Biochemist: A lone tryptophan sits among the loops of this site, on a DUF1684 domain-containing protein from Chloroflexota. We have these sequences.

Target: MSHLTEFRSQKDKYFGQDHDSPLSHGQRERFNGLVYYDEASEFVFKVTPSLVDDDAEIDIPLSTGGTTSTHRWATISIELDGKQETLTVFREDKHGPLFLPFRDGTSGDETYAVGRYLEVHALEDGNLWLDFNYAYNPFCAYGDNWTCPIPPPENRIISPIRAGERLYPDPEH

Starting minibinder, 76 residues: MKKLKKKNKNLIKKFDKILEEYGLKDDSRRIVIVDEENGLTYLWYFDRKNGYFLVAIFDKEGNLLEVFIFGRSFPK

Folding the sequences together gives this model.
């Protein structure tokens, strides 16, 4: 079993109380926890990546305009609602963590309209571990004080992924 | 660091290596340590330059259990 429930509890304490929280002082005073789907084992995947050339630099758009440079590291295929969906995993440099910005069938309804993020784990056997129960909101979902990468078109899928963080109900715009 | 336990010094060394593996070491400034009653210890770190929040979870023997990253969001 992952430590999902305990992690969510610790994240709530941090968001509600720490001065480095992405929430404003007023938001922290009203804070009643982040909102999540229930843990769902069907949104946990172990996949073999299709690696991309290390020179595969691309620009990802930012919420405030302009772009940030990153690299396509690998593509993966996962099955959602009986369909194979392809997603690209990114890495800022050869030592950086693996990043999966995505938009899915819940975006703009149950979850943040721009999309959500997932951190991907490389396993010792060369496979990737994707646990969408850890999918999280860009801080832009909480307020306007942030610049956030926008999921690129290749990571915008129609299938809903009902796992991880849901739309935050008390944003400041 | 005031009041740093010997255990905490060892955990910080392990955490520094984790940060290095993620390419985050150069921006490390503030590590928040939270000891829980169940014996778990959480080390929290915010890389403001690169927009990462990172947390590592250690058991009571000092073994790394999990590393979580989130944020990916830059202050305006």

Structural biologist: That tryptophan is the target's W146. Every structure and binding outcome here is a computer prediction, not a measurement.

Biochemist: Good or bad for predicted binding: R30L+Y52Q+F68Y+S73A in the binder?

Structural biologist: Very bad. Loop residue 30 loses its salt bridges to target D18 and D20, strand residue 52 leaves target P97, and A73 cannot keep serine's hydrogen bond to the target's F139 backbone. Y68 adds a hydrogen bond to target Y134. The lost contacts may outweigh it, but no substitution is isolated.

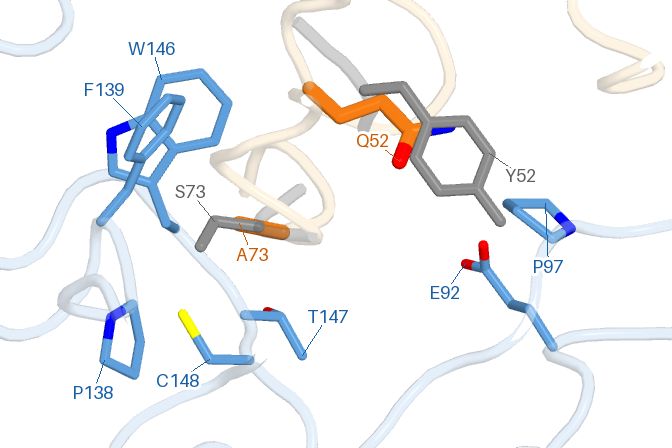
S73A and Y52Q near target E92, P97, F139 and W146, with old side chains gray, new ones orange and target residues blue. These views use one predicted model apiece and draw its polar contacts as dashes; the text follows the consensus of the predictions, so the two can differ.

Biochemist: Is predicted binding better after F68H, or not?

Structural biologist: Better, yes. On the fourth strand, histidine lies against target F7 and Y134 just as phenylalanine does. A smaller, more polar ring may suit that spot, though the contacts don't show why. This becomes the baseline.

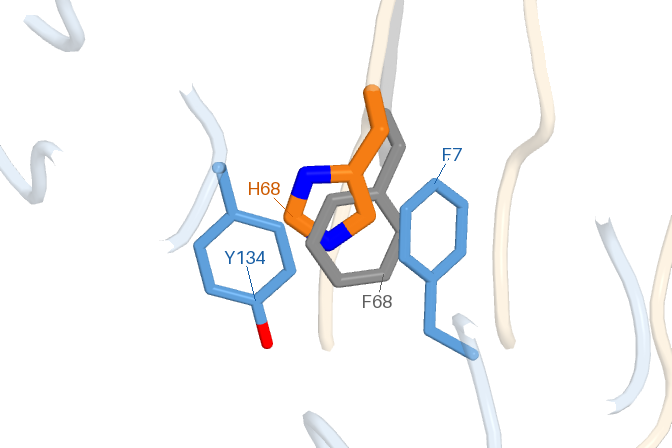
F68H beside target F7 and Y134.

Biochemist: Would the E21D+Y22E+G71A+R72Q variant outcompete the baseline for the target?

Structural biologist: No, it is predicted to lose badly. The binder's R72 rests on target F99 and Y117 and pairs with E119, while the shorter, neutral glutamine holds none of them. Helix residue 22 nearly leaves target P97, D21 makes no lasting contact, and A71 gains target F99. Losing the arginine is a plausible cause, but it is not tested alone.

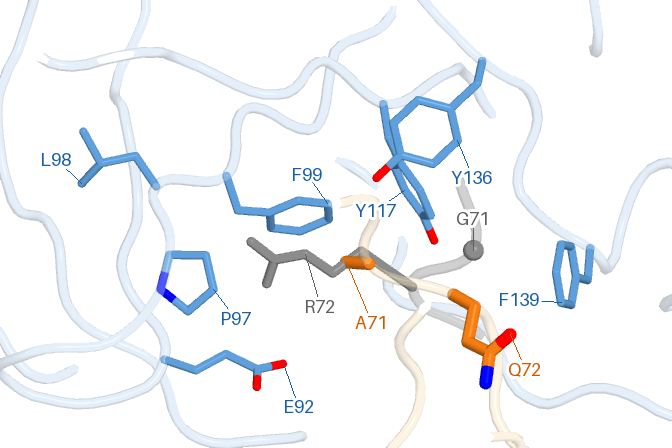
R72Q and G71A near target P97, F99, Y117 and Y136.

Biochemist: Does N50K impair binding?

Structural biologist: Yes, predicted binding is impaired. Neither side chain at this loop position holds the target, but the binder's R30 loses its salt bridges to target D18 and D20, so the effect may be indirect.

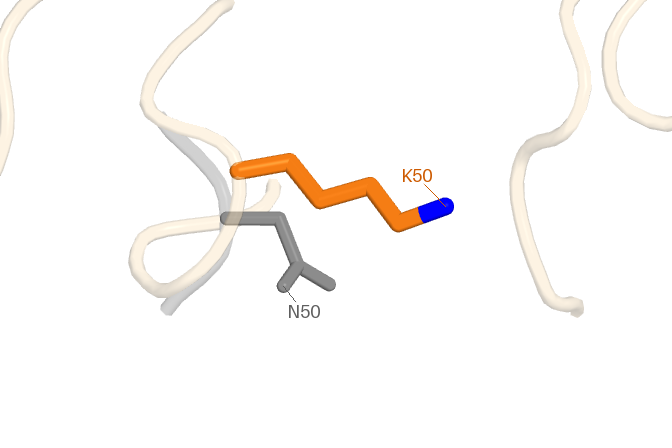
N50K, with no target residue close enough to draw.

Biochemist: Good or bad for binding: M1G?

Structural biologist: Neither, in the prediction. The binder's first residue has no lasting contact with the target either way, and we keep methionine.

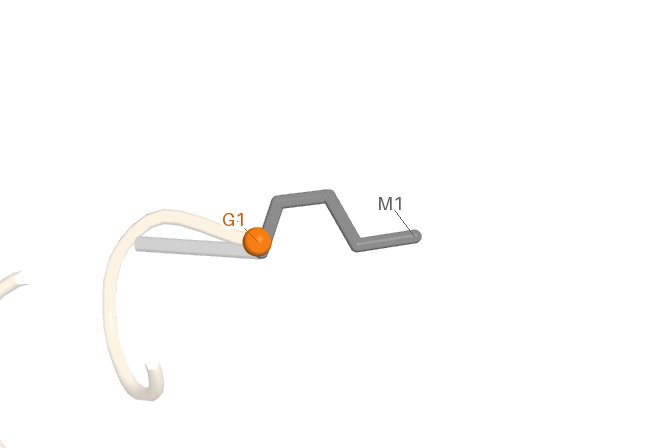
M1G, with no target residue near enough to show.

Biochemist: Is binding better after R30K+W44F+F53I+F70L, or not?

Structural biologist: Better, by the prediction. On the strands, F44 reaches target K11 and Y14 as well as Q10, and I53 adds target Y14 and P22 to F139. L70 keeps target K11 and trades F15 for Y136. K30 gives up the salt bridges, though the binder's R29 picks up target D20. Smaller hydrophobic side chains may let the sheet settle more snugly, but the credit belongs to the group. All four enter the baseline.

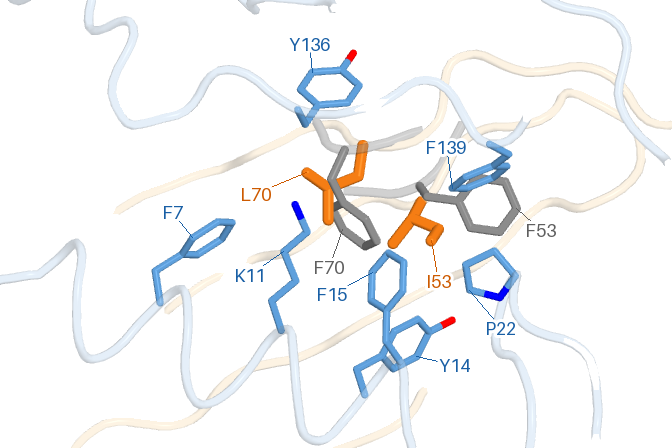
F70L and F53I among target K11, Y14, F15, P22, Y136 and F139.

Biochemist: Would the E37L variant outcompete that baseline?

Structural biologist: No, it is expected to lose. Leucine on the first strand touches target E6 and Q10, where glutamate has no stable contact. Those are polar partners for a greasy side chain, and the binder's I31 loses target Y14, so the new contact may be a poor trade.

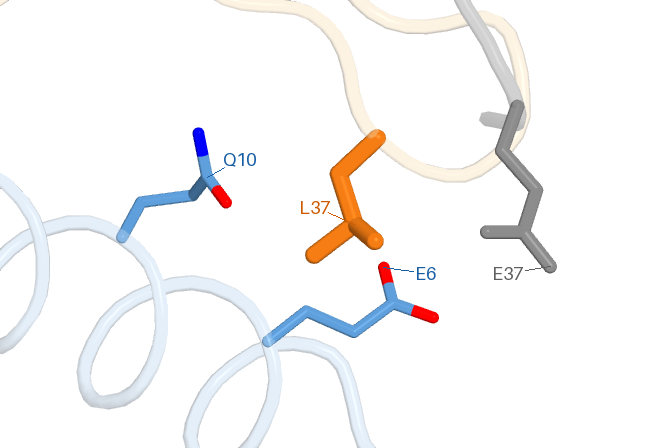
E37L beside target E6 and Q10, with the old binder laid onto the new pose.

Biochemist: Does F46Q impair binding?

Structural biologist: Yes, severely, in the model. From the second strand, phenylalanine spans target D20, S21, P22, F139 and W146. Glutamine only grazes target Y14 and D20. That largely nonpolar pocket seems to need a hydrophobic ring.

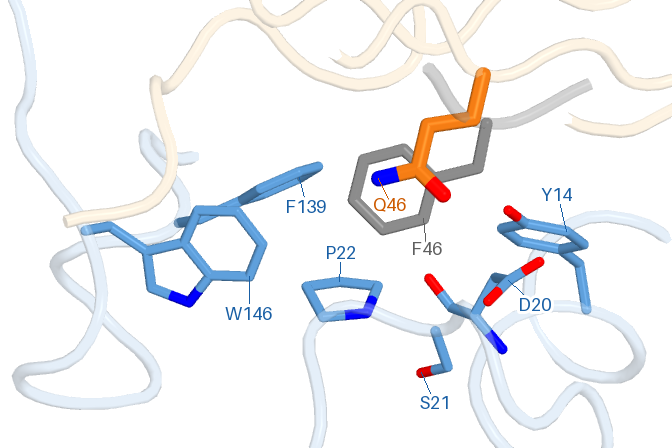
F46Q among target Y14, D20, P22, F139 and W146.

Biochemist: Good or bad for binding: Y42F?

Structural biologist: Good, as predicted. This second-strand ring keeps target F7 and Q10 and adds E6, while the binder's D35 gains a salt bridge to target K13. Removing the hydroxyl may let the ring sit closer to the target's helix. F42 joins the baseline.

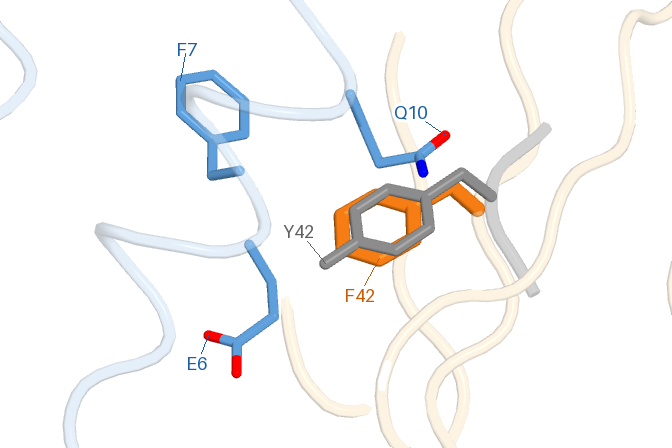
Y42F against target E6, F7 and Q10.

Biochemist: Is binding better after I33V, or not?

Structural biologist: Not better; the prediction is about unchanged. The shorter first-strand side chain leaves target Y14 and D18 and just brushes Q10. The binder's R29 gains salt bridges to target D18 and D20, which may compensate. I33 stays.

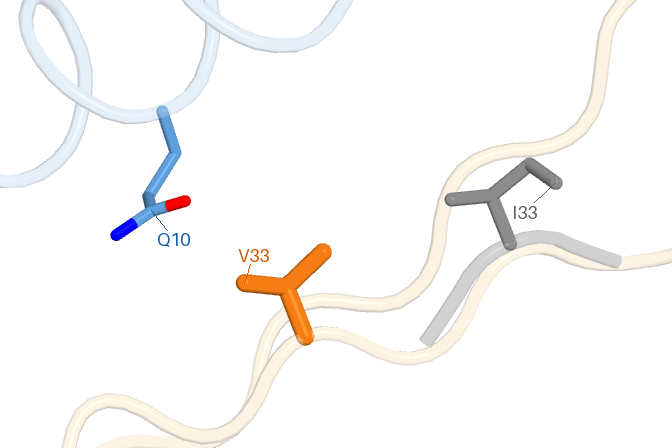
I33V near target Q10, with the old binder laid onto the new pose.

Biochemist: Would the E66K variant outcompete the baseline?

Structural biologist: No, it is predicted to fall far behind. Glutamate on the fourth strand lies against target H3, whereas lysine only skims target Y134. The binder's L40 loses H3 too, and its V55 loses target F7. Reversing the charge apparently unsettles this end of the interface.

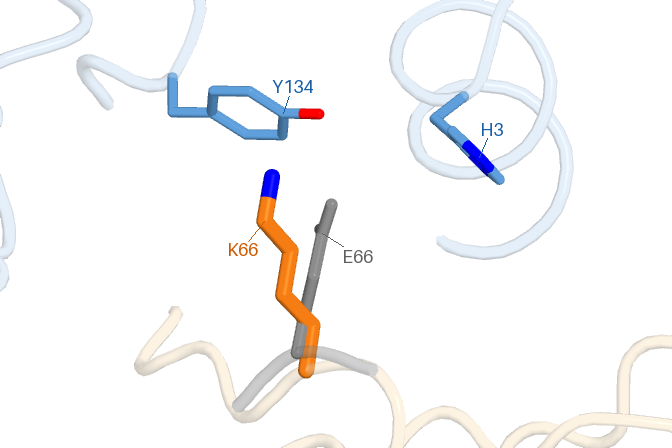
E66K near target H3 and Y134.

Biochemist: Does K2E impair binding?

Structural biologist: No, predicted binding is left intact. This charge reversal is on the binder's helix, where neither residue engages the target. The baseline keeps K2.

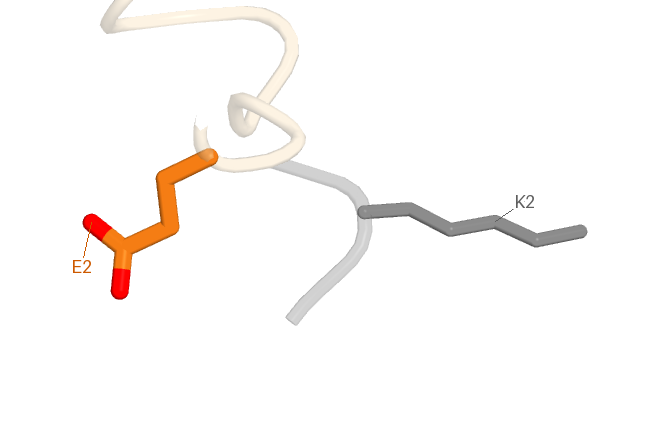
K2E, with the old binder laid onto the new pose and no target residue close enough to draw.

Biochemist: Good or bad for binding: L40I?

Structural biologist: Very bad, in the prediction. Leucine on the second strand fits against target H3 and E6, but isoleucine hardly reaches H3. The binder's E36 also ends up near the like charge of target E6. Branching closer to the backbone probably gives the wrong shape here.

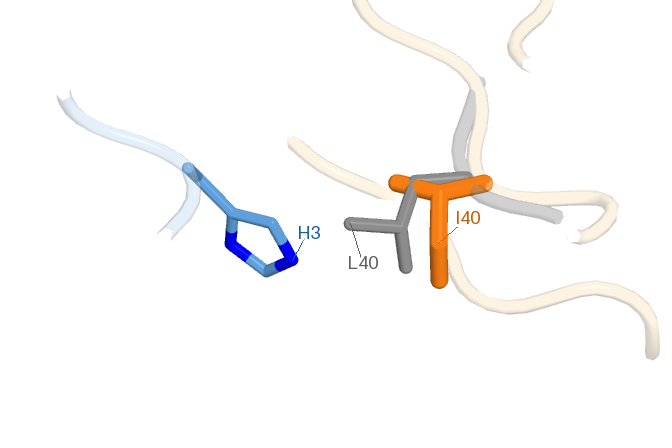
L40I beside target H3, with the old binder laid onto the new pose.

Biochemist: Is binding better after Y52F, or not?

Structural biologist: No, it's predicted to be worse. In the baseline, this third-strand tyrosine hydrogen-bonds to target E92. Phenylalanine lacks the hydroxyl and finds no lasting contact, so that bond probably matters.

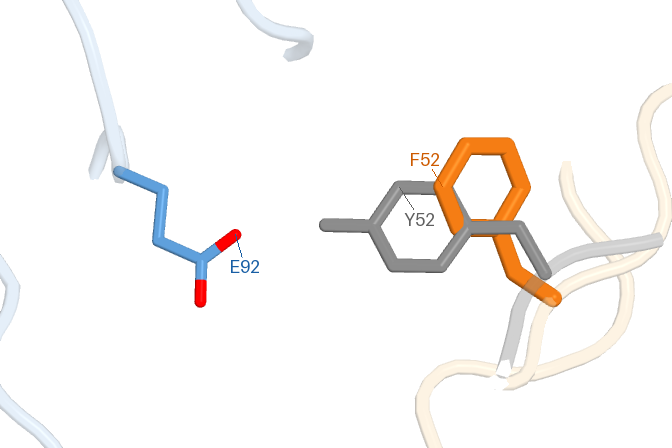
Y52F near target E92.

Biochemist: Would the E36I+F44T+V67G+K76E variant outcompete the baseline?

Structural biologist: No, it is expected to lose by a wide margin. T44 abandons the ring's contacts with target Q10, K11 and Y14. At the binder's tail, E76 keeps the backbone pairing with target N145 but loses D144, whose charge could repel it. Positions 36 and 67 are marginal contacts to begin with, though glycine may loosen its strand. The blame can't be divided.

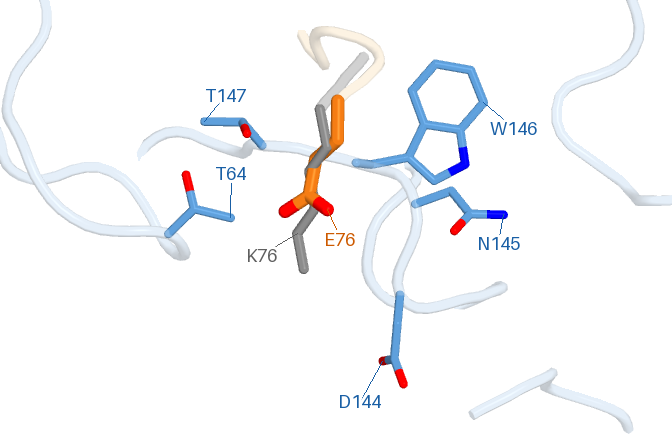
K76E near target T64, D144, N145 and W146.

Biochemist: Does F46Y impair binding?

Structural biologist: Yes, modelled binding suffers. Tyrosine keeps target D20 but loses P22, F139 and W146. Together with the glutamine variant, this suggests the pocket dislikes a polar tip, even on a ring.

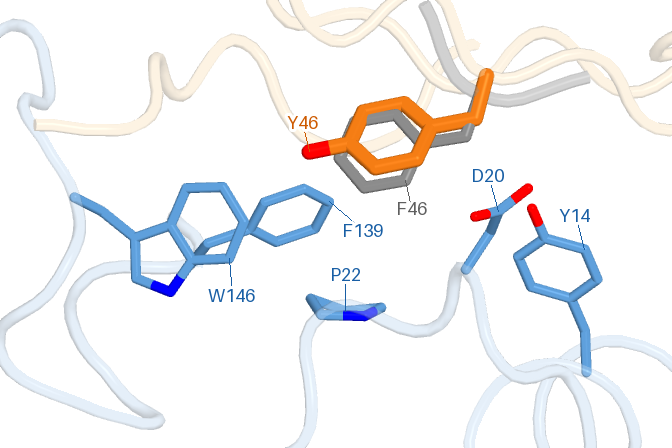
F46Y among target D20, P22, F139 and W146.

Biochemist: Good or bad for binding: E36D+E37V+L40E+H68L?

Structural biologist: Very bad, by the prediction. V37 loses the hydrogen bonds that E37 now makes to target S9 and Q10. D36 sits near target E6, acid against acid, and E40 trades leucine's snug fit for a hydrogen bond to target H3. L68 keeps target F7 and Y134. The changes around the target's acidic E6 look likelier culprits, but none is isolated.

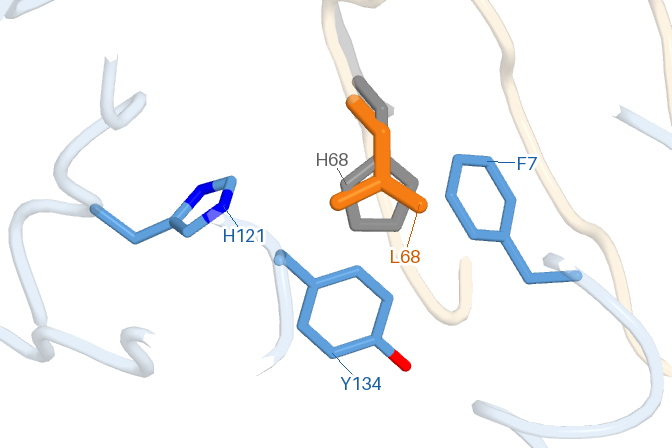
H68L near target F7, H121 and Y134.

Biochemist: Is binding better after D35Y, or not?

Structural biologist: No, it's predicted to be much worse. Aspartate on the first strand hydrogen-bonds to target Q10 and forms a salt bridge with K13. Tyrosine leans on target K13 and Y14 without either bond, and the binder's E37 and N38 lose target E6. Its bulk probably displaces this polar edge.

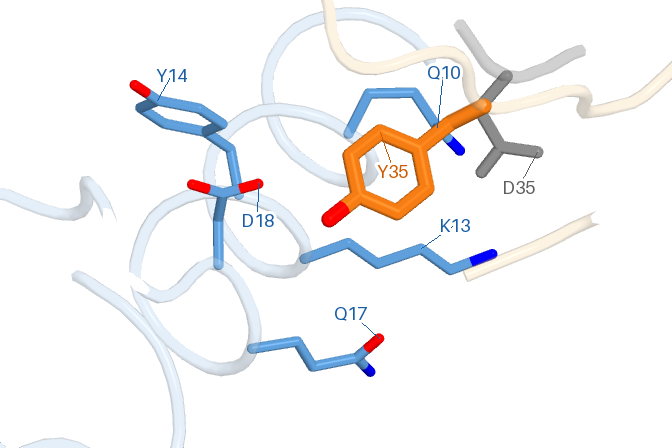
D35Y near target Q10, K13 and Y14.

Biochemist: Which design comes out best overall?

Structural biologist: The one carrying R30K+Y42F+W44F+F53I+F68H+F70L. It is predicted to bind far better than the start, with a confidently modelled interface.

Final binder: MKKLKKKNKNLIKKFDKILEEYGLKDDSRKIVIVDEENGLTFLFYFDRKNGYILVAIFDKEGNLLEVHILGRSFPK

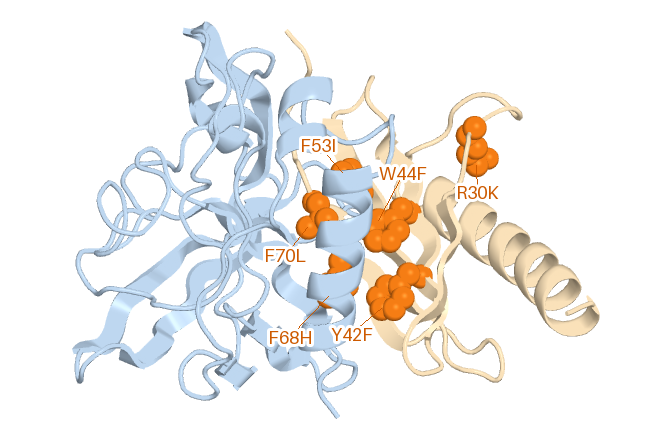
The final complex, with the target pale blue, the binder pale orange and side chains that differ from the start as orange spheres.

Biochemist: So what does this target want from a binder?

Structural biologist: The predictions favor a hydrophobic sheet with polar edges. The binder's F46 fills the pocket at target P22, F139 and W146, and F42 lies on the target's helix at F7 and Q10. Binder F44, I53 and L70, supported only as a group with K30, cover target K11, Y14 and their neighbors, while H68 sits by target F7 and Y134. Near target H3, the binder does best with L40 and E66.

At the edges, the predictions favor binder D35 for target Q10 and K13, E37 for target S9 and Q10, and the Y52 hydroxyl for target E92. The binder's R72 meets target E119 and its K76 meets the loop at target D144, though neither is tested alone.

In the binder, they argue against polar groups at 46, a hydroxyl at 42, isoleucine at 40, lysine at 50 or 66, and replacing the acids at 35 and 37 with bulky or greasy side chains.